# Reshaping a Three-Helix Minibinder for a Sel1 Repeat Protein

Target, a Sel1 repeat family protein from Pseudomonas (possibly one domain of it): MNYLAISLLFMLSSHAEAQLDAQQKIAKNEGIILYNQYKATSAISFLTIAAEAGDAEAQYYLGEALRAKNHYMNIAARKWYEASAGQNYLYAMVQLGRIEHDLCDISNECPASQKAPIDWLNQAKQLAQQKANAGDAEAMYIMYEITLDDTWLERSATSGNALAQYWLATSLKQGEGFLLP
Starting binder, 68 residues: MVKLTEDDQDFLEKVKAKIRSEDDPERREKIADKAVFSLKDSSQPGQGVPEKMAAIRSELEEVIREQQ

In silico complex, binder last:
């Protein structure tokens, strides 16, 4: 029996899909906090540490921070969204799939992607629908983002998703047109 | 009113210029809608993002009214 080969295979699998070390986790958390504090530029260096380590959520947030500087999709953001979406991170798939709603579309400045936007949306919808039917509140929120059906927003908020609760409360306070272009 | 950053103000002025140069009223409205939508974060509670979206929409609707 080749114990070294088996051990090496397990180690490679773990690194490829895996966990951040303690310092990378700290950097990821700091980056997300800074992004949520409206400090996207400050968040970039922290998020980059975790994103380069392969963390799909950090890759998504790095894409968000990079897009925030332009207010529309750019080449740098697209690269990180694609890395995240390639790991089935649903929020990144939605961002890549909604490019027709991005201002870059008006000027034909949207970065090229290796997968059509509709293919990203269909993949995200299929994965999210299955999880939402199983009671996943975050997947219900993703279904809202894809379909713009307020029923999904309400279901997600009732099931405890904080982002859905925030947007639903904001919509009720400011009326209905705020959340839909 | 939420405070617009310098980048937000630059963005707003670029969008206003696009609206003023567009002759089709329906396309003016589409430009405004896409501009406002491009500010939406889909994954996090944005501090002031809904208020920023509303403020920018109001500015752009004023420019559209001036073109009519």
């Amino acid at each position: 029996m080749n114990y070294l080969a088996i051990s090496l295979l397990f180690m490679l699998s773990s690194h490829a899909e895996a966990q951040l070390d303690a310092q990378q986790k700290i950097a990821k958390n700091e980056g997300i906090i800074l992004y949520n504090q409206y400090k996207a530029t400050s968040a970039i260096s922290f998020l980059t540490i975790a994103a380069e380590a392969g963390d799909a959520e950090a890759q998504y947030y790095l894409g968000e921070a990079l897009r925030a500087k332009n207010h529309y999709m750019n080449i740098a953001a697209r690269k990180w969204y694609e890395a995240s979406a390639g790991q089935n991170y649903l929020y990144a798939m939605v961002q890549l799939g909604r490019i027709e709603h991005d201002l870059c579309d008006i000027s034909n400045e949207c970065p090229a992607s290796q997968k059509a936007p509709i293919d990203w949306l269909n993949q995200a919808k299929q994965l999210a629908q299955q999880k939402a039917n199983a009671g996943d509140a975050e997947a219900m929120y993703i279904m809202y983002e894809i379909t713009l059906d307020d029923t999904w927003l309400e279901r997600s908020a009732t099931s405890g998703n904080a982002l859905a609760q925030y947007w639903l409360a904001t919509s009720l306070k400011q009326g209905e047109g705020f959340l839909l272009p | 009113m939420v405070k617009l950053t310098e980048d937000d103000q630059d963005f707003l002025e670029k969008v206003k210029a696009k609206i003023r140069s567009e002759d089709d009223p329906e396309r003016r409205e589409k430009i405004a809608d896409k501009a406002v939508f491009s500010l939406k974060d889909s994954s996090q509670p944005g501090q002031g993002v809904p208020e920023k979206m509303a403020a920018i929409r109001s500015e752009l609707e004023e420019v559209i009214r001036e073109q009519q």

Structures and outcomes here are computed, not measured, so whether any of these designs really binds is unknown.

The site on the target is made of helices and the loops between them. It is rich in aromatic residues (Tyr35, Tyr38, His71, Tyr72, Tyr166, Trp167, Phe178) and mixes basic residues (Arg67, Lys69, Arg98, Lys173) with acidic ones (Asp102, Glu109, Glu145). Leu103 and Ile106 add a greasy patch.

The binder has three helices. Helix 2 makes most of the contacts, helix 1 adds Asp8, Phe11 and Lys18, and the loop after helix 2 leads into helix 3, where Pro50 and Ala54 touch the target. Each trial below is compared with the reference, the best design so far.

## Trial 1: Arg27Tyr and Lys40Arg

Problem: Both substitutions are in helix 2. Arg27 has no steady target contact. Lys40 forms a salt bridge with the target's Glu145 but sits near the like-charged Arg98. What happens when both change?

Solution: Predicted affinity is much higher, and both substitutions carry forward. The binder shifts on the target. Tyr27 now rests on Ile106, and Arg40 gives up Glu145 to lie against Trp167 and Leu180, still near Arg98. The added aromatic and nonpolar contact may help, but the two effects are not separated.

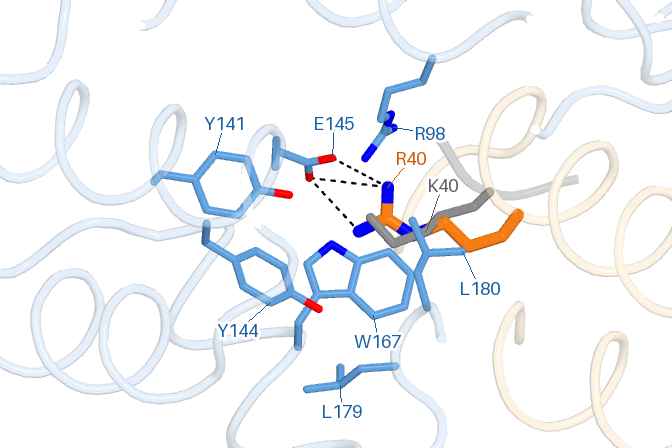
Lys40Arg near the target's Arg98, Glu145, Trp167 and Leu180, with the old side chain gray, the new one orange and target residues blue. Only one of the repeated predictions is pictured each time, with dashes for its possible hydrogen bonds; the text follows the consensus of the predictions, so the two can differ.

## Trial 2: Lys34Ala and Leu39Phe

Problem: In helix 2, Lys34 forms a salt bridge with the target's Asp105, hydrogen-bonds to the backbone of Glu100 and lies against Leu103 and Ile106. Leu39 only grazes His71. Can the binder trade the lysine for a small residue and the leucine for an aromatic one?

Solution: The pair is favored by the calculation, and it joins the reference. Ala34 keeps only Leu103, while Phe39 sits firmly against His71. Contact between two aromatic rings may outweigh the lost charge pair, though neither substitution is tested alone here.

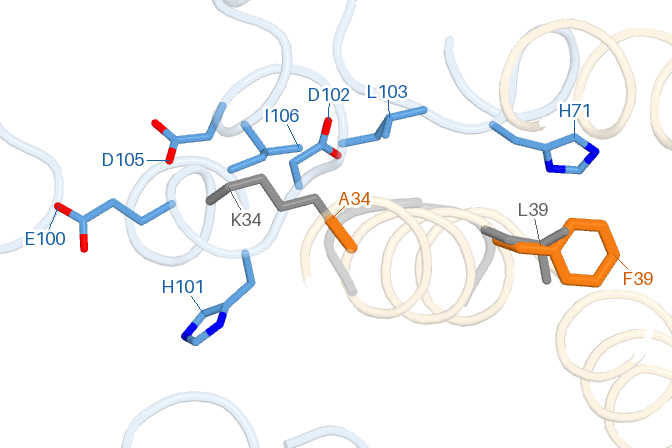
Lys34Ala and Leu39Phe near the target's His71, Glu100, Leu103, Asp105 and Ile106.

## Trial 3: Phe37Leu

Problem: Phe37, in helix 2, presses on the target's Arg98 and His101. Will a smaller, non-aromatic side chain do?

Solution: The variant is expected to be a much weaker binder, so Phe37 stays. Leu37 hardly reaches His101. Nearby, Ser38 loses its hydrogen bond to Asp102 and Asp41 its contacts with Arg67, while Pro50 gains Tyr166 and Trp167. Leucine probably fills too little of the space.

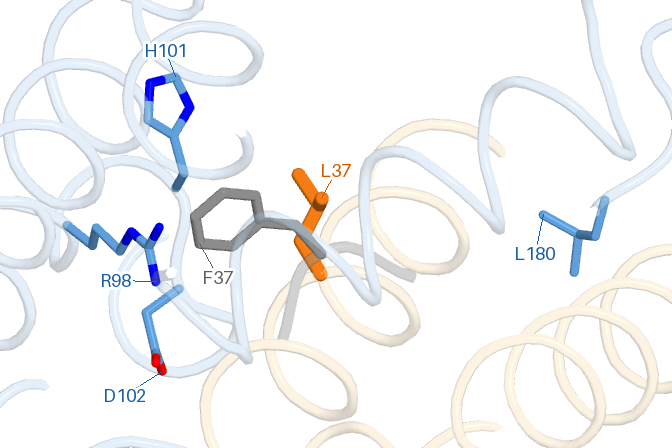
Phe37Leu near the target's Arg98, His101, Asp102 and Leu180.

## Trial 4: Gln44Lys

Problem: Gln44, in the loop after helix 2, hydrogen-bonds through its side chain to the backbone of the target's Tyr35 and packs against Tyr35 and Tyr38. What does a positive charge do here?

Solution: It is expected to hurt badly, and the reference is unchanged. The pose moves, and Lys44 makes only faint contact with Tyr61 and Leu163. Lys18 also loses its salt bridge with Glu109. A likely reason is that lysine does not replace glutamine's polar contact with Tyr35.

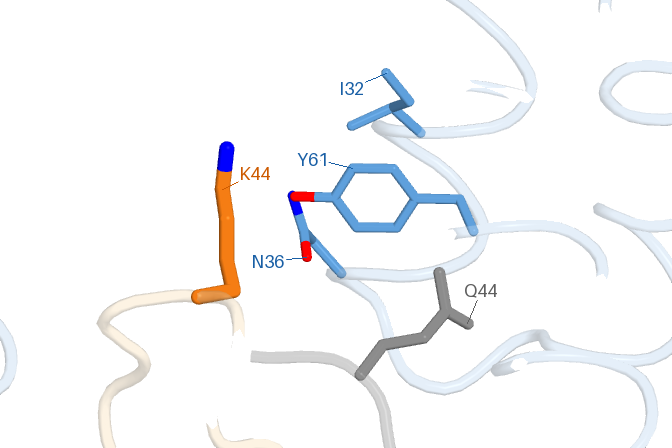
Gln44Lys near the target's Ile32, Asn36 and Tyr61, with the old binder laid onto the new pose.

## Trial 5: Met53Phe

Problem: Met53, in helix 3, packs against the target's Phe178. Would an aromatic ring serve better?

Solution: Predicted affinity is much lower, and Met53 is kept. The model gives no reliable placement for the variant, so contacts cannot explain the loss. The bulkier, stiffer ring may simply fit poorly.

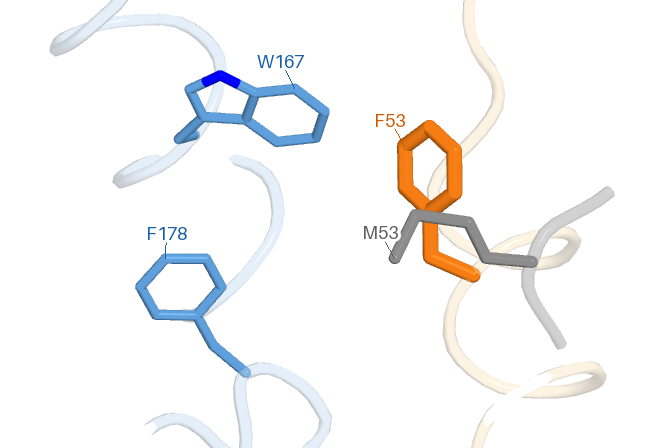
Met53Phe near the target's Trp167 and Phe178.

## Trial 6: Phe39Tyr

Problem: Phe39, in helix 2, lies against the target's His71. Does adding a hydroxyl to the ring matter?

Solution: Predicted affinity is essentially unchanged, and the reference keeps Phe39. Tyr39 makes the same contact with His71, which suggests that the ring matters more than the hydroxyl.

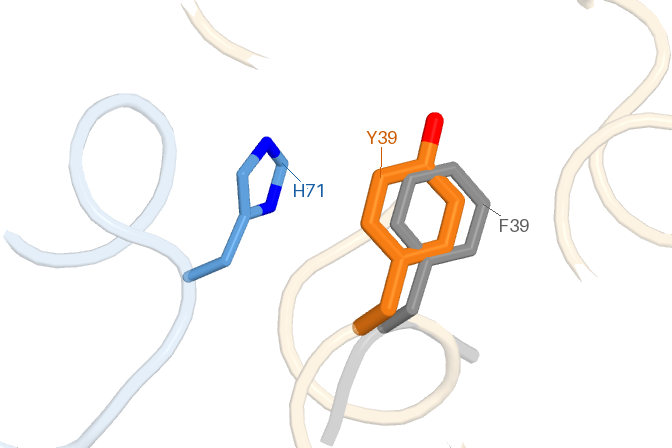
Phe39Tyr near the target's His71.

## Trial 7: Val49Ile

Problem: Val49, near the start of helix 3, packs against the target's Trp167. Is there room for one more carbon?

Solution: The substitution is strongly disfavored by the calculation, so Val49 remains. No dependable pose emerges, and the contacts leave the cause open. Tight space around this residue is one possibility.

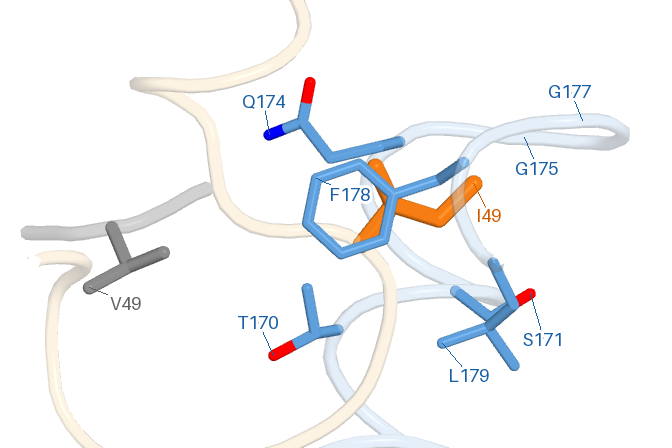
Val49Ile near the target's Thr170, Gln174 and Phe178, with the variant laid onto the earlier design's pose.

## Trial 8: Asp41Glu

Problem: Asp41, in helix 2, forms salt bridges with the target's Arg67 and Arg98, and its backbone hydrogen-bonds to Arg67. Glu145, a like charge, is close by. Can a longer acid take over?

Solution: The longer acid is expected to make a far weaker binder, and Asp41 stays. The charge is the same, so length is the likely culprit, but the variant's pose is too uncertain to show how.

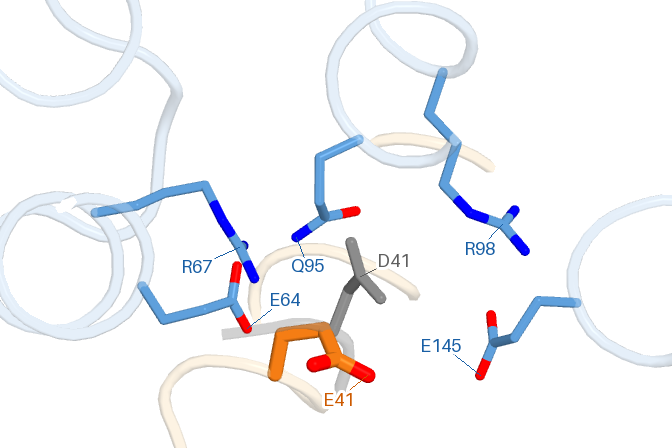
Asp41Glu near the target's Glu64, Arg67, Arg98 and Glu145.

## Trial 9: Ser43Lys

Problem: Ser43, at the turn after helix 2, just brushes the target's His71. Could a lysine find acidic partners nearby?

Solution: It does, yet predicted affinity is much lower and the reference stands. Lys43 forms salt bridges with Glu57 and Glu138, hydrogen-bonds to Tyr89 and packs on Tyr60, Tyr61 and Tyr91. But the binder shifts, and Ile31 loses Ile106 while Phe37 loses His101. The new charge pairs probably do not repay those nonpolar and aromatic losses.

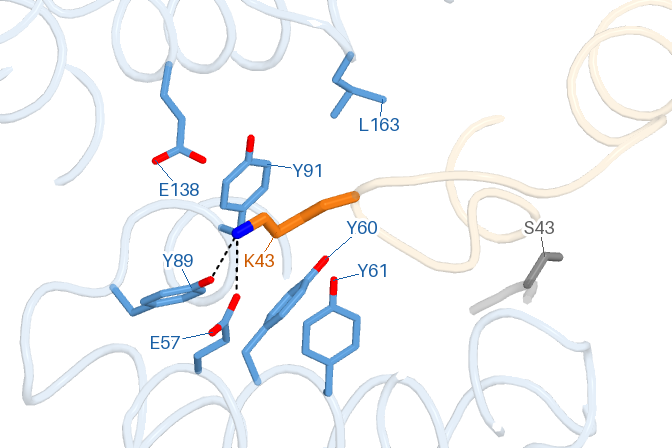
Ser43Lys near the target's Glu57, Tyr60, Tyr89 and Glu138, with the old binder laid onto the new pose.

## Trial 10: Gln44Lys and Ala55Arg

Problem: Gln44 still holds Tyr35 and Tyr38 of the target, while Ala55, in helix 3, has no steady contact. How does Lys44 fare when Arg55 comes with it?

Solution: The pair is expected to hurt badly, and neither substitution is kept. There is no trustworthy pose to interpret. Lys44 alone also does poorly in Trial 4, so the effect of Arg55 remains unknown.

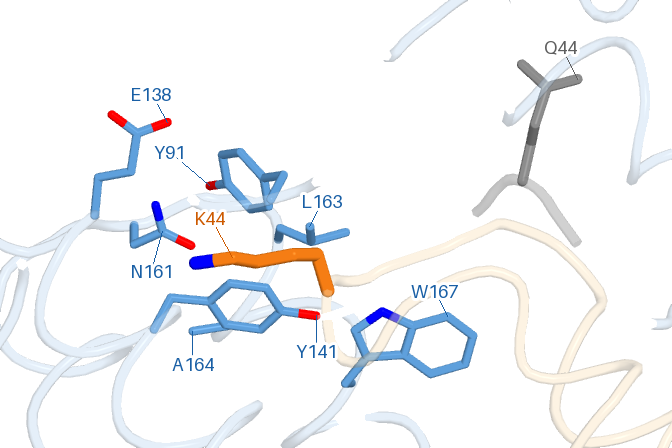
Gln44Lys near the target's Tyr91, Glu138, Leu163 and Trp167, with the variant laid onto the earlier design's pose.

## Trial 11: Lys14Leu

Problem: Lys14, in helix 1, has no steady target contact. What if it becomes greasy?

Solution: Predicted affinity is higher, and Leu14 enters the reference. The new side chain touches Tyr72 and Leu103 only lightly. A nonpolar residue suits these neighbors better than an unpaired charge, which may account for the gain.

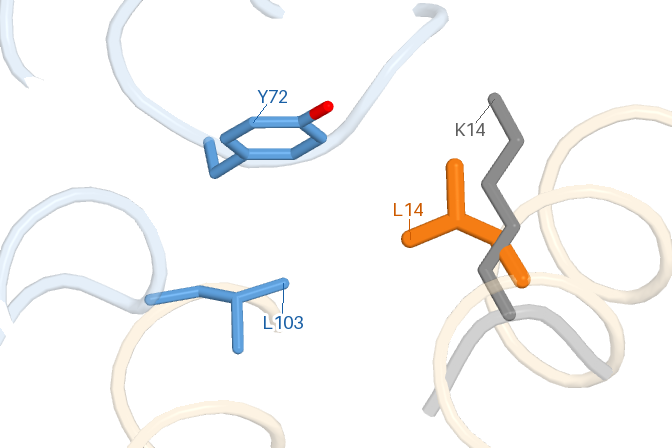
Lys14Leu near the target's Tyr72 and Leu103.

## Trial 12: Phe11Leu and Leu14His

Problem: In helix 1, Phe11 packs against the target's His71, Tyr72 and Leu103, with Leu14 lightly touching the last two. Can a smaller residue and a polar ring replace them?

Solution: The double variant is strongly disfavored by the calculation, and the reference is untouched. The pose is unreliable. Losing nonpolar surface at both positions may contribute, but the trial cannot divide the blame.

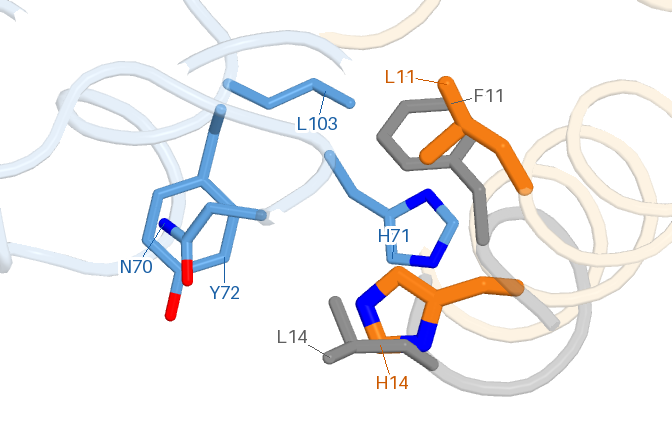
Phe11Leu and Leu14His near the target's Asn70, His71, Tyr72 and Leu103.

## Trial 13: Lys30Gly

Problem: Lys30, in helix 2, rests against the target's Ile106. What happens when its side chain is removed?

Solution: The variant is expected to be a stronger binder, and Gly30 carries forward. The contacts do not explain this: Gly30 scarcely meets Ile106, and glycine generally makes helices less stable.

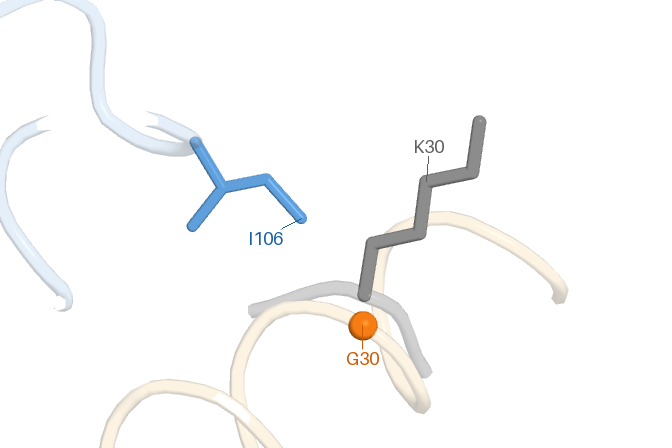
Lys30Gly near the target's Ile106.

## Trial 14: Phe37Met and Pro45Arg

Problem: Phe37 packs on the target's Arg98, His101, Asp102 and Leu180. Pro45, in the loop, packs on Leu163 and Tyr166, and its backbone hydrogen-bonds to Tyr38. Can a flexible side chain and a charged one stand in?

Solution: Predicted affinity is much lower, and both original residues stay. No clear pose is available. Losing the ring at 37 fits the result of Trial 3, but the share due to Arg45 is unresolved.

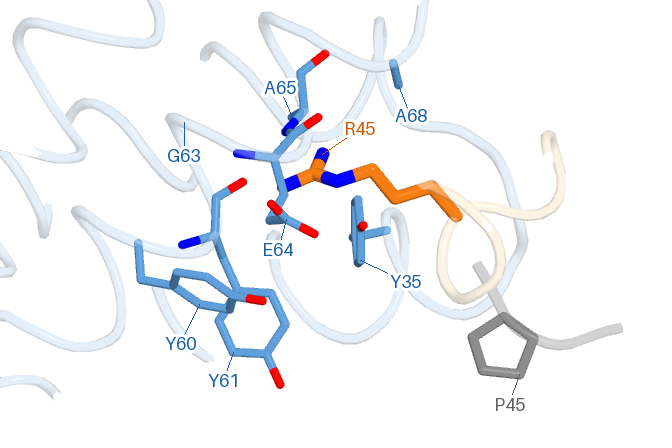
Pro45Arg near the target's Tyr35, Tyr60, Tyr61 and Glu64, with the variant laid onto the earlier design's pose.

## Trial 15: Gly46Ile

Problem: Gly46, in the loop, has no side chain, and its backbone hydrogen-bonds to the target's Tyr166. Could a large nonpolar residue add contact?

Solution: It adds some, against Tyr38, and keeps the backbone hydrogen bond, yet it is expected to hurt badly. Gly46 stays. The binder shifts, costing Leu14 its contact with Tyr72, Lys18 its salt bridge with Glu109 and Phe37 its hold on His101. The bulk probably forces the move.

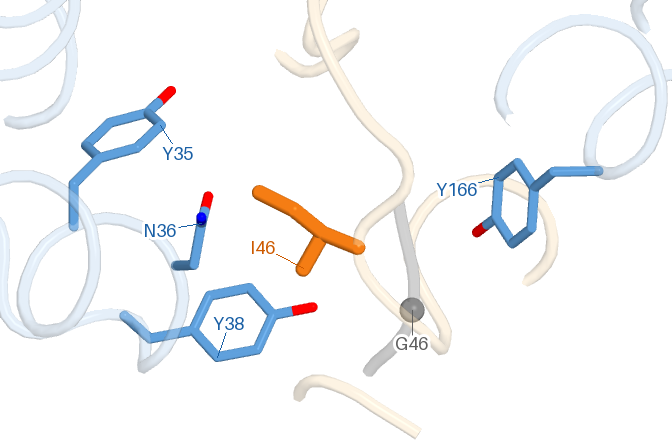
Gly46Ile near the target's Tyr35, Asn36, Tyr38 and Tyr166.

## Trial 16: Ala35Leu and Pro45Lys

Problem: Ala35, in helix 2, grazes the target's Leu103, while Pro45 holds Leu163, Tyr166 and Tyr38 as before. What do a larger nonpolar residue and a charge do together?

Solution: The pair is expected to be a far weaker binder, and neither substitution is adopted. The binder settles in a different pose, where Leu35 packs on Phe178 and Leu180 but Lys45 has no steady contact. Losing the proline's nonpolar contacts may matter, though Leu35 could equally be responsible.

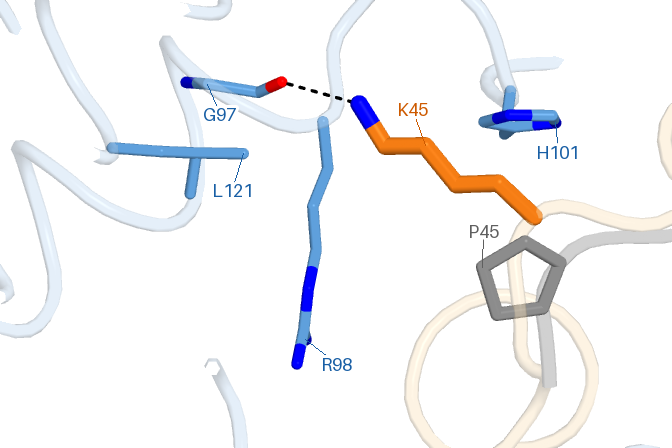
Pro45Lys near the target's Gly97, Arg98, His101 and Leu121, with the old binder laid onto the new pose.

## The final design

The best design overall is the reference left after Trial 13. It carries Lys14Leu, Arg27Tyr, Lys30Gly, Lys34Ala, Leu39Phe and Lys40Arg, and its predicted affinity is much higher than that of the starting binder.

Final binder: MVKLTEDDQDFLELVKAKIRSEDDPEYREGIADAAVFSFRDSSQPGQGVPEKMAAIRSELEEVIREQQ

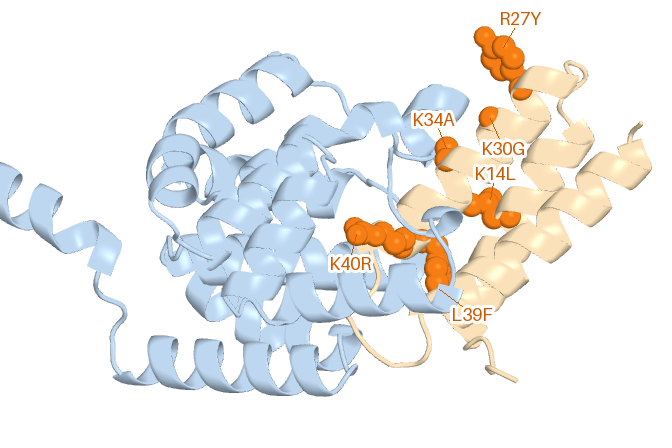
The whole final complex, with the target pale blue, the binder pale orange and the side chains that differ from the start shown as orange spheres.

## What this target wants from a binder

The predictions favor a helix 2 that brings aromatic rings to the target. Phe37 belongs against Arg98 and His101, and leucine there is costly. Position 39 accepts phenylalanine or tyrosine against His71. Asp41 should stay aspartate, facing Arg67 and Arg98, since even glutamate is disfavored.

On helix 1, a nonpolar residue at 14 is preferred to lysine beside Tyr72 and Leu103. Phe11 looks valuable there too, but it is only tested together with a change at 14.

The loop wants precise, compact residues: Gln44 for Tyr35, a small Ser43 and a bare Gly46. Pro45 appears worth keeping, although it is never changed alone. In helix 3, Val49 and Met53 do not welcome the larger residues tried.

Some gains resist a simple rule. Tyr27 and Arg40 arrive together, as do Ala34 and Phe39, and the benefit of Gly30 is unexplained. Above all, the predictions warn against added bulk or charge that shifts the binder: Lys43 and Ile46 both gain contacts of their own, yet both variants are expected to bind much more weakly.